Review of a minibinder against a protein tyrosine phosphatase

The target was a protein tyrosine phosphatase.

Target sequence: MIKVLFVCLGNICRSPMAEAVFQNMIDTAGLSDQISIDSAGTGSWHIGEPAHRGTRAVLKKHNIDYTGSARQITRDDLNSFDYILAMDQSSLSNIRRLVNGTQAEIALFLHYAHKDGIVNTETVPDPYYDGRFDDVYDLVNKGCQALLKQIRATHHL

Starting binder sequence: QSRVALEVADGRARARVDDRELVFEALPDELRFLERRRVAPPSAEDSSPNQASYDHDGYLYQAMVSREGTVPLERMDLDTGESVHATARIQ

Co-folded model of the target and the binder:
């Protein structure tokens, strides 16, 4: 089982969106028995909350379900996930402060899409402040496409 | 978008948000808001948009700017994962 964790600040906007989009992609590809997906936040302020209504609305627009609740990343996550993917540089830095000897691939979520030339940024802006959930969805969708391509190649799926 | 800097020293956590500094006392089992004062805004090099983090003595401190005009602050013990919180208004 390949375990993938998406991480942002609050786990209500960006990382739930990435979790939902990626889950839909692996279901469509017939890989849900081989890839397990979760999301978490570096902060604890929203623990127990559903995804932000903007995230739920854009997912609904694309016929993608999400029913998760916000949680905070733990040190146990760093020892149990194969991929830990931060939505921006601040989240990446905070994850790395928690690391104590892990085998996980810890990287920016958009690293693979940026490497493949399909996006021009490595960070996903936070729609919490400006409400640009559709723009974030477009980046997240492209990021998930590149991530799945990378995982399939690396793990011979 | 607010520029945020966070610094911890001498038992105090200092969150600078634009031209305000929020000072919290870092006690063993709590964070306590002490005062708000006007300061020079942090430089772009020493600040981040909307949130900041700071490592101090086995704790990770994180602050963000809420849409309600407050600054929630968290101190997480890096060994146990347990946190304490405080919030202060910017104005």
């Amino acid at each position: 089982m390949i375990k993938v964790l998406f991480v942002c600040l609050g786990n209500i906007c960006r990382s739930p969106m990435a979790e939902a989009v990626f889950q839909n992609m692996i279901d469509t590809a017939g890989l849900s028995d081989q890839i397990s997906i979760d999301s978490a936040g570096t902060g604890s302020w929203h623990i127990g909350e559903p995804a932000h209504r903007g995230t739920r609305a854009v997912l609904k627009k694309h016929n993608i379900d999400y029913t998760g609740s916000a949680r905070q990343i733990t040190r146990d996550d760093l020892n149990s996930f194969d991929y830990i993917l931060a939505m921006d540089q601040s989240s990446l830095s905070n994850i790395r402060r928690l690391v104590n000897g892990t085998q996980a691939e810890i990287a920016l979520f958009l690293h693979y899409a940026h490497k493949d030339g399909i996006v021009n940024t490595e960070t996903v802006p936070d729609p919490y402040y400006d409400g640009r959930f559709d723009d974030v969805y477009d980046l997240v969708n492209k990021g998930c496409q590149a991530l799945l391509k990378q995982i399939r190649a690396t793990h011979h799926l | 978008q607010s520029r945020v800097a966070l610094e911890v020293a001498d038992g105090r956590a200092r969150a600078r948000v634009d031209d305000r500094e929020l000072v919290f006392e870092a006690l063993p089992d709590e964070l306590r808001f002490l005062e708000r004062r006007r300061v020079a805004p942090p430089s772009a090099e020493d600040s981040s948009p909307n949130q900041a983090s700071y490592d101090h003595d086995g704790y990770l401190y994180q602050a963000m700017v809420s849409r309600e005009g407050t600054v929630p602050l968290e101190r997480m013990d890096l060994d146990t994962g347990e946190s304490v919180h405080a919030t202060a208004r910017i104005q």

All structures here were modelled, and every effect on binding was computed from them rather than measured.

Step 1. Arg67→Pro changed a binder loop residue that lay against the target's Tyr128 and hydrogen-bonded to its backbone. The mutation left predicted affinity about the same, and the starting design remained the parent, the base for further mutations. Proline still touched Tyr128 without the hydrogen bond, and binder Leu78 lost contact with target Leu98. The arginine's bond apparently contributed little.

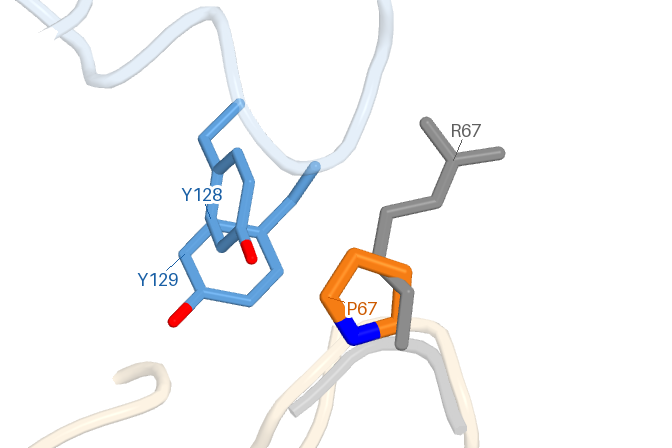
Arg67→Pro beside target Tyr128 and Tyr129, with the old side chain in gray, the new one in orange and target residues in blue. The close-ups each come from a single predicted structure, whose polar contacts are dashed; the text follows the consensus of the predictions, so the two can differ.

Step 2. Asp79→Arg reversed the charge of a binder loop residue that only grazed target Arg75. Predicted binding resembled that of the parent, which was retained. The new arginine also just brushed Arg75, suggesting that this side chain was too peripheral for its charge to matter.

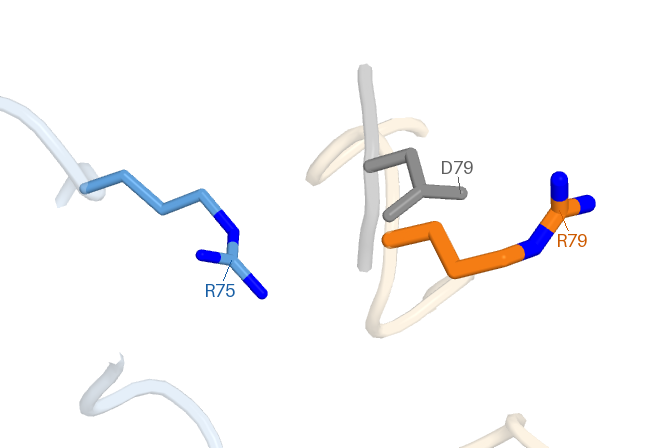
Asp79→Arg, shown with target Arg75.

Step 3. His85→Asn, on the binder's strand 8, replaced a ring that hydrogen-bonded to target Ser44. Introducing it was predicted to raise binding, and the variant became the parent. Asn85 bonded to target Trp45 instead, and binder Leu78 gained contact with target Arg97. The smaller amide may have fitted this target loop better while still offering a hydrogen bond.

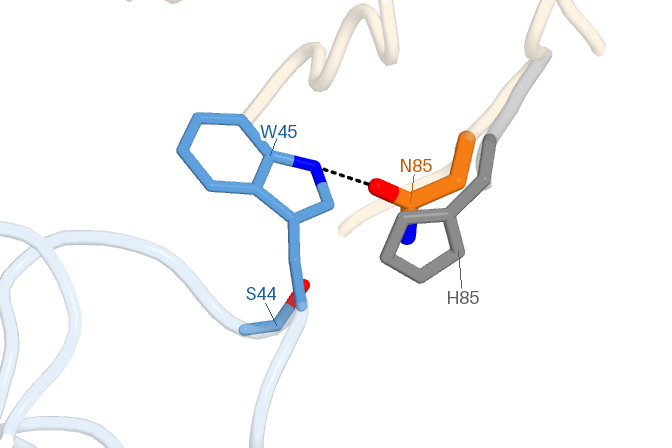
His85→Asn, shown with target Ser44 and Trp45.

Step 4. Pro72→Leu altered a residue on binder strand 7 that rested against target Trp45. The calculation placed it level with the parent, so Pro72 stayed. Leucine also lay against Trp45. The backbones of binder Leu73 and Asp79 gained hydrogen bonds to target Trp45 and Arg75, respectively, and binder Ser83 bonded to target Gln72, while Asn85 lost its bond to Trp45. Either nonpolar side chain seemed adequate beside the indole ring.

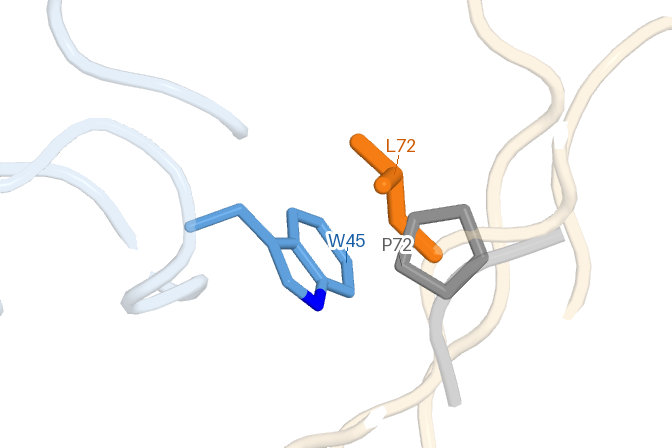
Pro72→Leu, shown with target Trp45.

Step 5. Thr80→Val swapped a hydroxyl for a methyl at a binder loop position in marginal contact with target Arg75. The variant was predicted to be a far poorer binder than the parent and was dropped. It could not be placed reliably on the target, and the threonine's slight contact did not explain so large a loss. Its hydroxyl may have helped shape the binder's own loop.

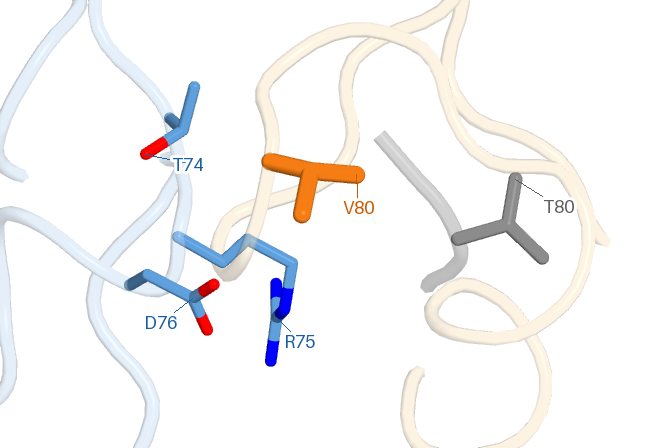
Thr80→Val laid onto the parent's pose, with target Thr74, Arg75 and Asp76.

Step 6. Gln62→Arg, on binder strand 6, replaced an amide that hydrogen-bonded to target Thr42 and nestled against both Thr42 and Trp45. The mutation sharply lowered predicted affinity and was discarded. No dependable bound arrangement emerged. A longer, charged side chain probably could not fit the space occupied by the neutral glutamine.

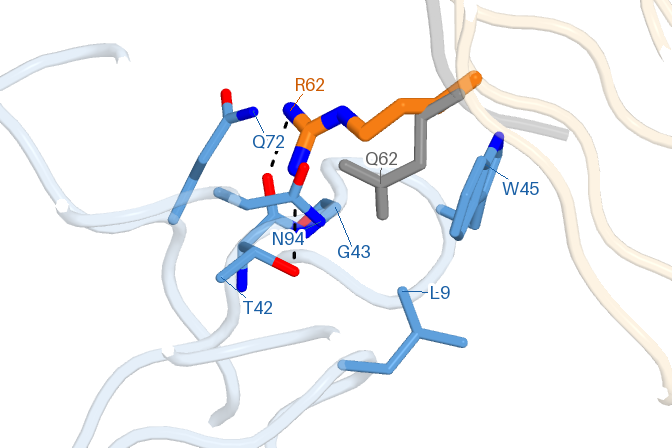
Gln62→Arg among target Leu9, Thr42, Gly43, Trp45, Gln72 and Asn94.

Step 7. Ser53→Tyr changed a residue on binder strand 5 that hydrogen-bonded to Asn94 in a target helix. Computed binding trailed the parent's by a wide margin, and serine was kept. Tyrosine leaned on target Ser93 and made no bond to Asn94, while binder Leu60 lost contact with Asn94 and Leu78 with target Arg97. The bulky ring likely held the binder's sheet away from the helix.

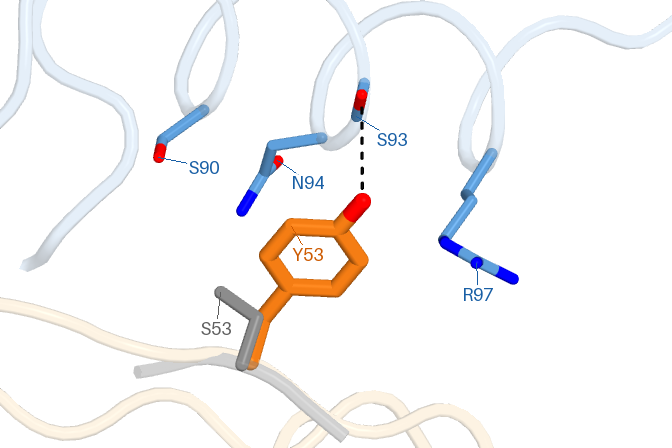
Ser53→Tyr, shown with target Ser90, Ser93, Asn94 and Arg97.

Step 8. Asn50→Ile replaced a binder loop residue that sat against target Tyr129. Introducing it was expected to lower binding greatly, so the parent stood. The modelling gave no trustworthy complex from which to read contacts. A hydrophobic side chain branched close to the backbone may have disfavored a loop shape that asparagine allowed.

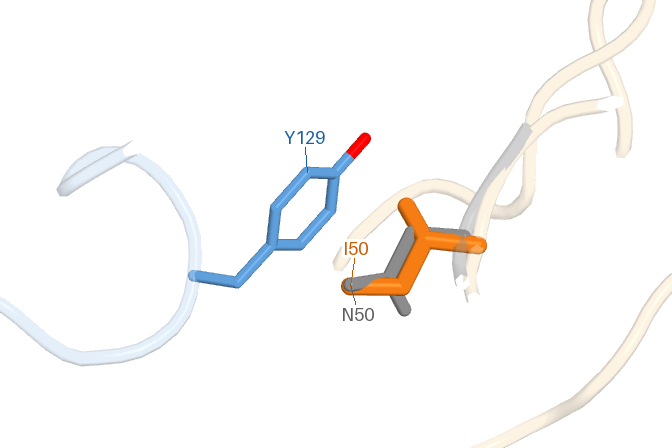
Asn50→Ile, shown with target Tyr129.

Step 9. Arg67→Thr shortened a binder loop residue that, in this parent, touched target Tyr128 and hydrogen-bonded to it through the binder's backbone. The prediction put it on a par with the parent, and it was not adopted. Threonine kept the contact but not the bond. As with proline, simple contact with Tyr128 appeared sufficient.

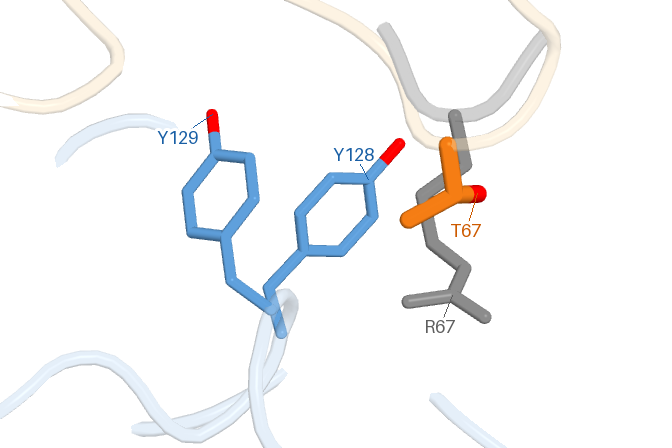
Arg67→Thr, shown with target Tyr128 and Tyr129.

Step 10. Leu73→Phe enlarged a residue on binder strand 7 that only skimmed target Trp45. It was predicted to make a poorer binder than the parent and was set aside. Phenylalanine found no consistent contact with the target, and binder Asn85 lost its hydrogen bond to Trp45. The cost was possibly indirect, with the ring disturbing the strands facing Trp45.

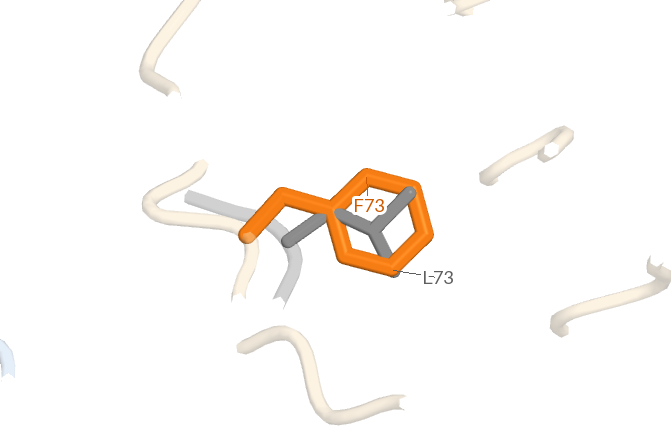
Leu73→Phe, with no target residue near enough to be drawn.

Step 11. Leu60→Gly removed a side chain on binder strand 6 that lay against target Asn94 and Arg97. The mutation lowered modelled affinity, and leucine stayed. Glycine made only glancing contact with Arg97, and binder Leu78 lost its contact with that arginine. The likely cause was a gap left against the helix, though glycine may also have loosened the strand.

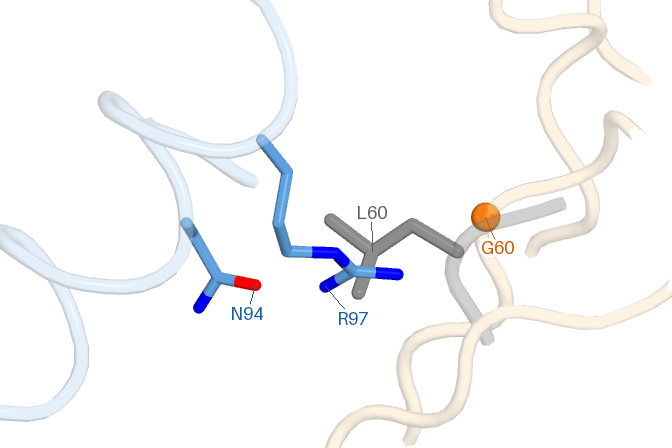
Leu60→Gly, shown with target Asn94 and Arg97.

Step 12. Asn50→Val again changed the binder loop residue resting on target Tyr129. Predicted binding fell far behind that of the parent, which was kept. Valine still met Tyr129, so the contacts did not account for the loss. Valine and isoleucine are both nonpolar and beta-branched, suggesting that the loop relied on asparagine's polarity or backbone preferences.

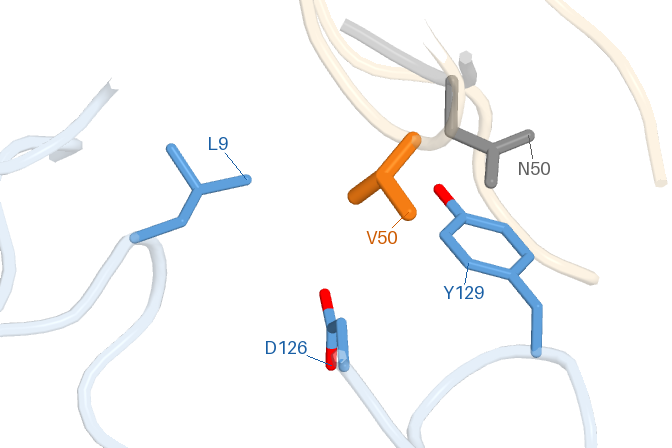
Asn50→Val, shown with target Leu9, Asp126 and Tyr129.

Step 13. Glu74→Arg reversed a charge on binder strand 7, where glutamate touched target Trp45 and hydrogen-bonded to target Gln72 and to the side chain and backbone of target Ser44. Introducing it was predicted to weaken binding severely, and it was rejected. The variant's position on the target was uncertain. Arginine, a bulky hydrogen-bond donor, presumably could not replace a carboxylate accepting bonds from Ser44.

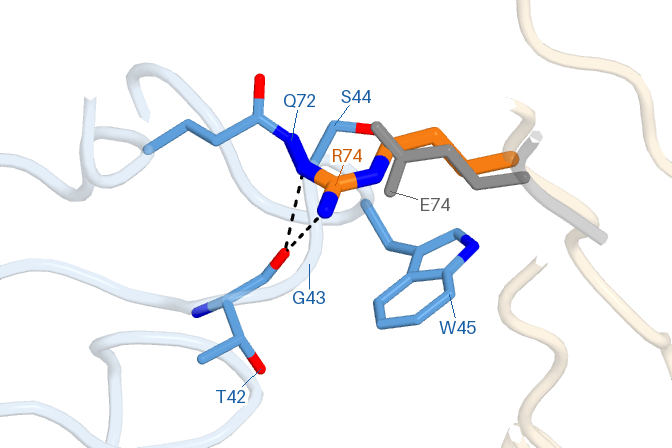
Glu74→Arg, shown with target Thr42, Gly43, Ser44, Trp45 and Gln72.

Step 14. Glu74→Asp shortened the same binder side chain, which contacted target Ser44, Trp45 and Gln72. The calculation placed it above the parent, and it was carried forward with Asn85. Aspartate preserved the Ser44 bonds and the Trp45 contact but released Gln72, which bonded to binder Ser83. The backbone of binder Asp79 bonded to target Arg75, and Asn85 lost its bond to Trp45. Those surrounding changes had also appeared in step 4 without benefit, so the gain may have come from the shorter acid fitting better against Ser44.

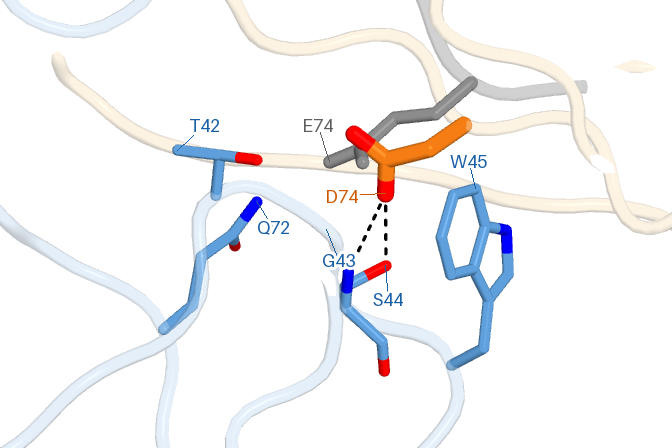
Glu74→Asp, shown with target Thr42, Gly43, Ser44, Trp45 and Gln72.

Step 15. Asp55→Glu lengthened an acid on binder strand 5 that lay against target Arg97 and formed a salt bridge with it. The variant was predicted to be a better binder and replaced the parent. Glutamate made the same contacts, leaving the gain unexplained, although its extra reach may have eased the geometry of the salt bridge.

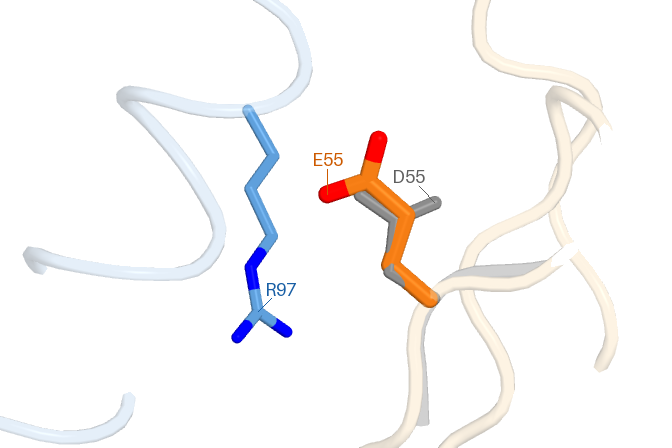
Asp55→Glu, shown with target Arg97.

The best design overall carried His85→Asn, Glu74→Asp and Asp55→Glu. It was predicted to bind far better than the starting design, and its interface was modelled with confidence.

Final binder sequence: QSRVALEVADGRARARVDDRELVFEALPDELRFLERRRVAPPSAEDSSPNQASYEHDGYLYQAMVSREGTVPLDRMDLDTGESVNATARIQ

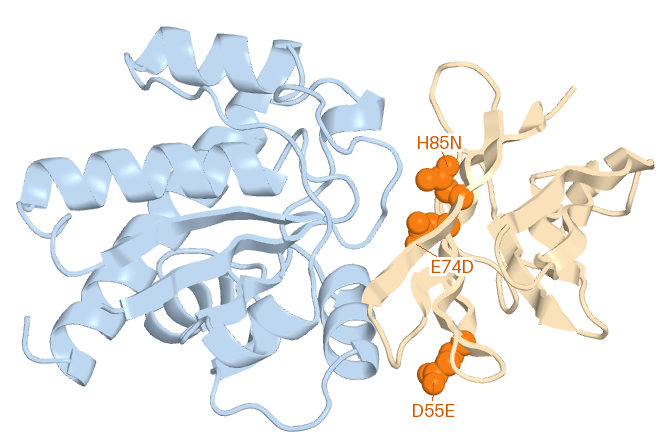
The final complex, with the target in pale blue, the binder in pale orange and the side chains that differ from the start as orange spheres.

The predictions favored a binder with compact polar side chains facing the target loop from Thr42 to Trp45: a short acid at binder position 74 and neutral amides at 62 and 85. Along the target helix bearing Asn94 and Arg97, they favored a small hydrogen-bonding serine at 53, glutamate at 55 for the salt bridge, and leucine's nonpolar bulk at 60. Binder Met64, Met76 and Leu78 supplied further packing, and the backbone of Val65 bonded to target Tyr129, but none of these was varied. Positions 67, 72 and 79 tolerated the substitutions tried.

The predictions disfavored arginine at binder positions 62 and 74, aromatic rings at 53 and 73, and glycine at 60. They also weighed heavily against branched hydrophobic replacements for the binder's Asn50 and Thr80, favoring these polar loop residues despite their modest contact with the target.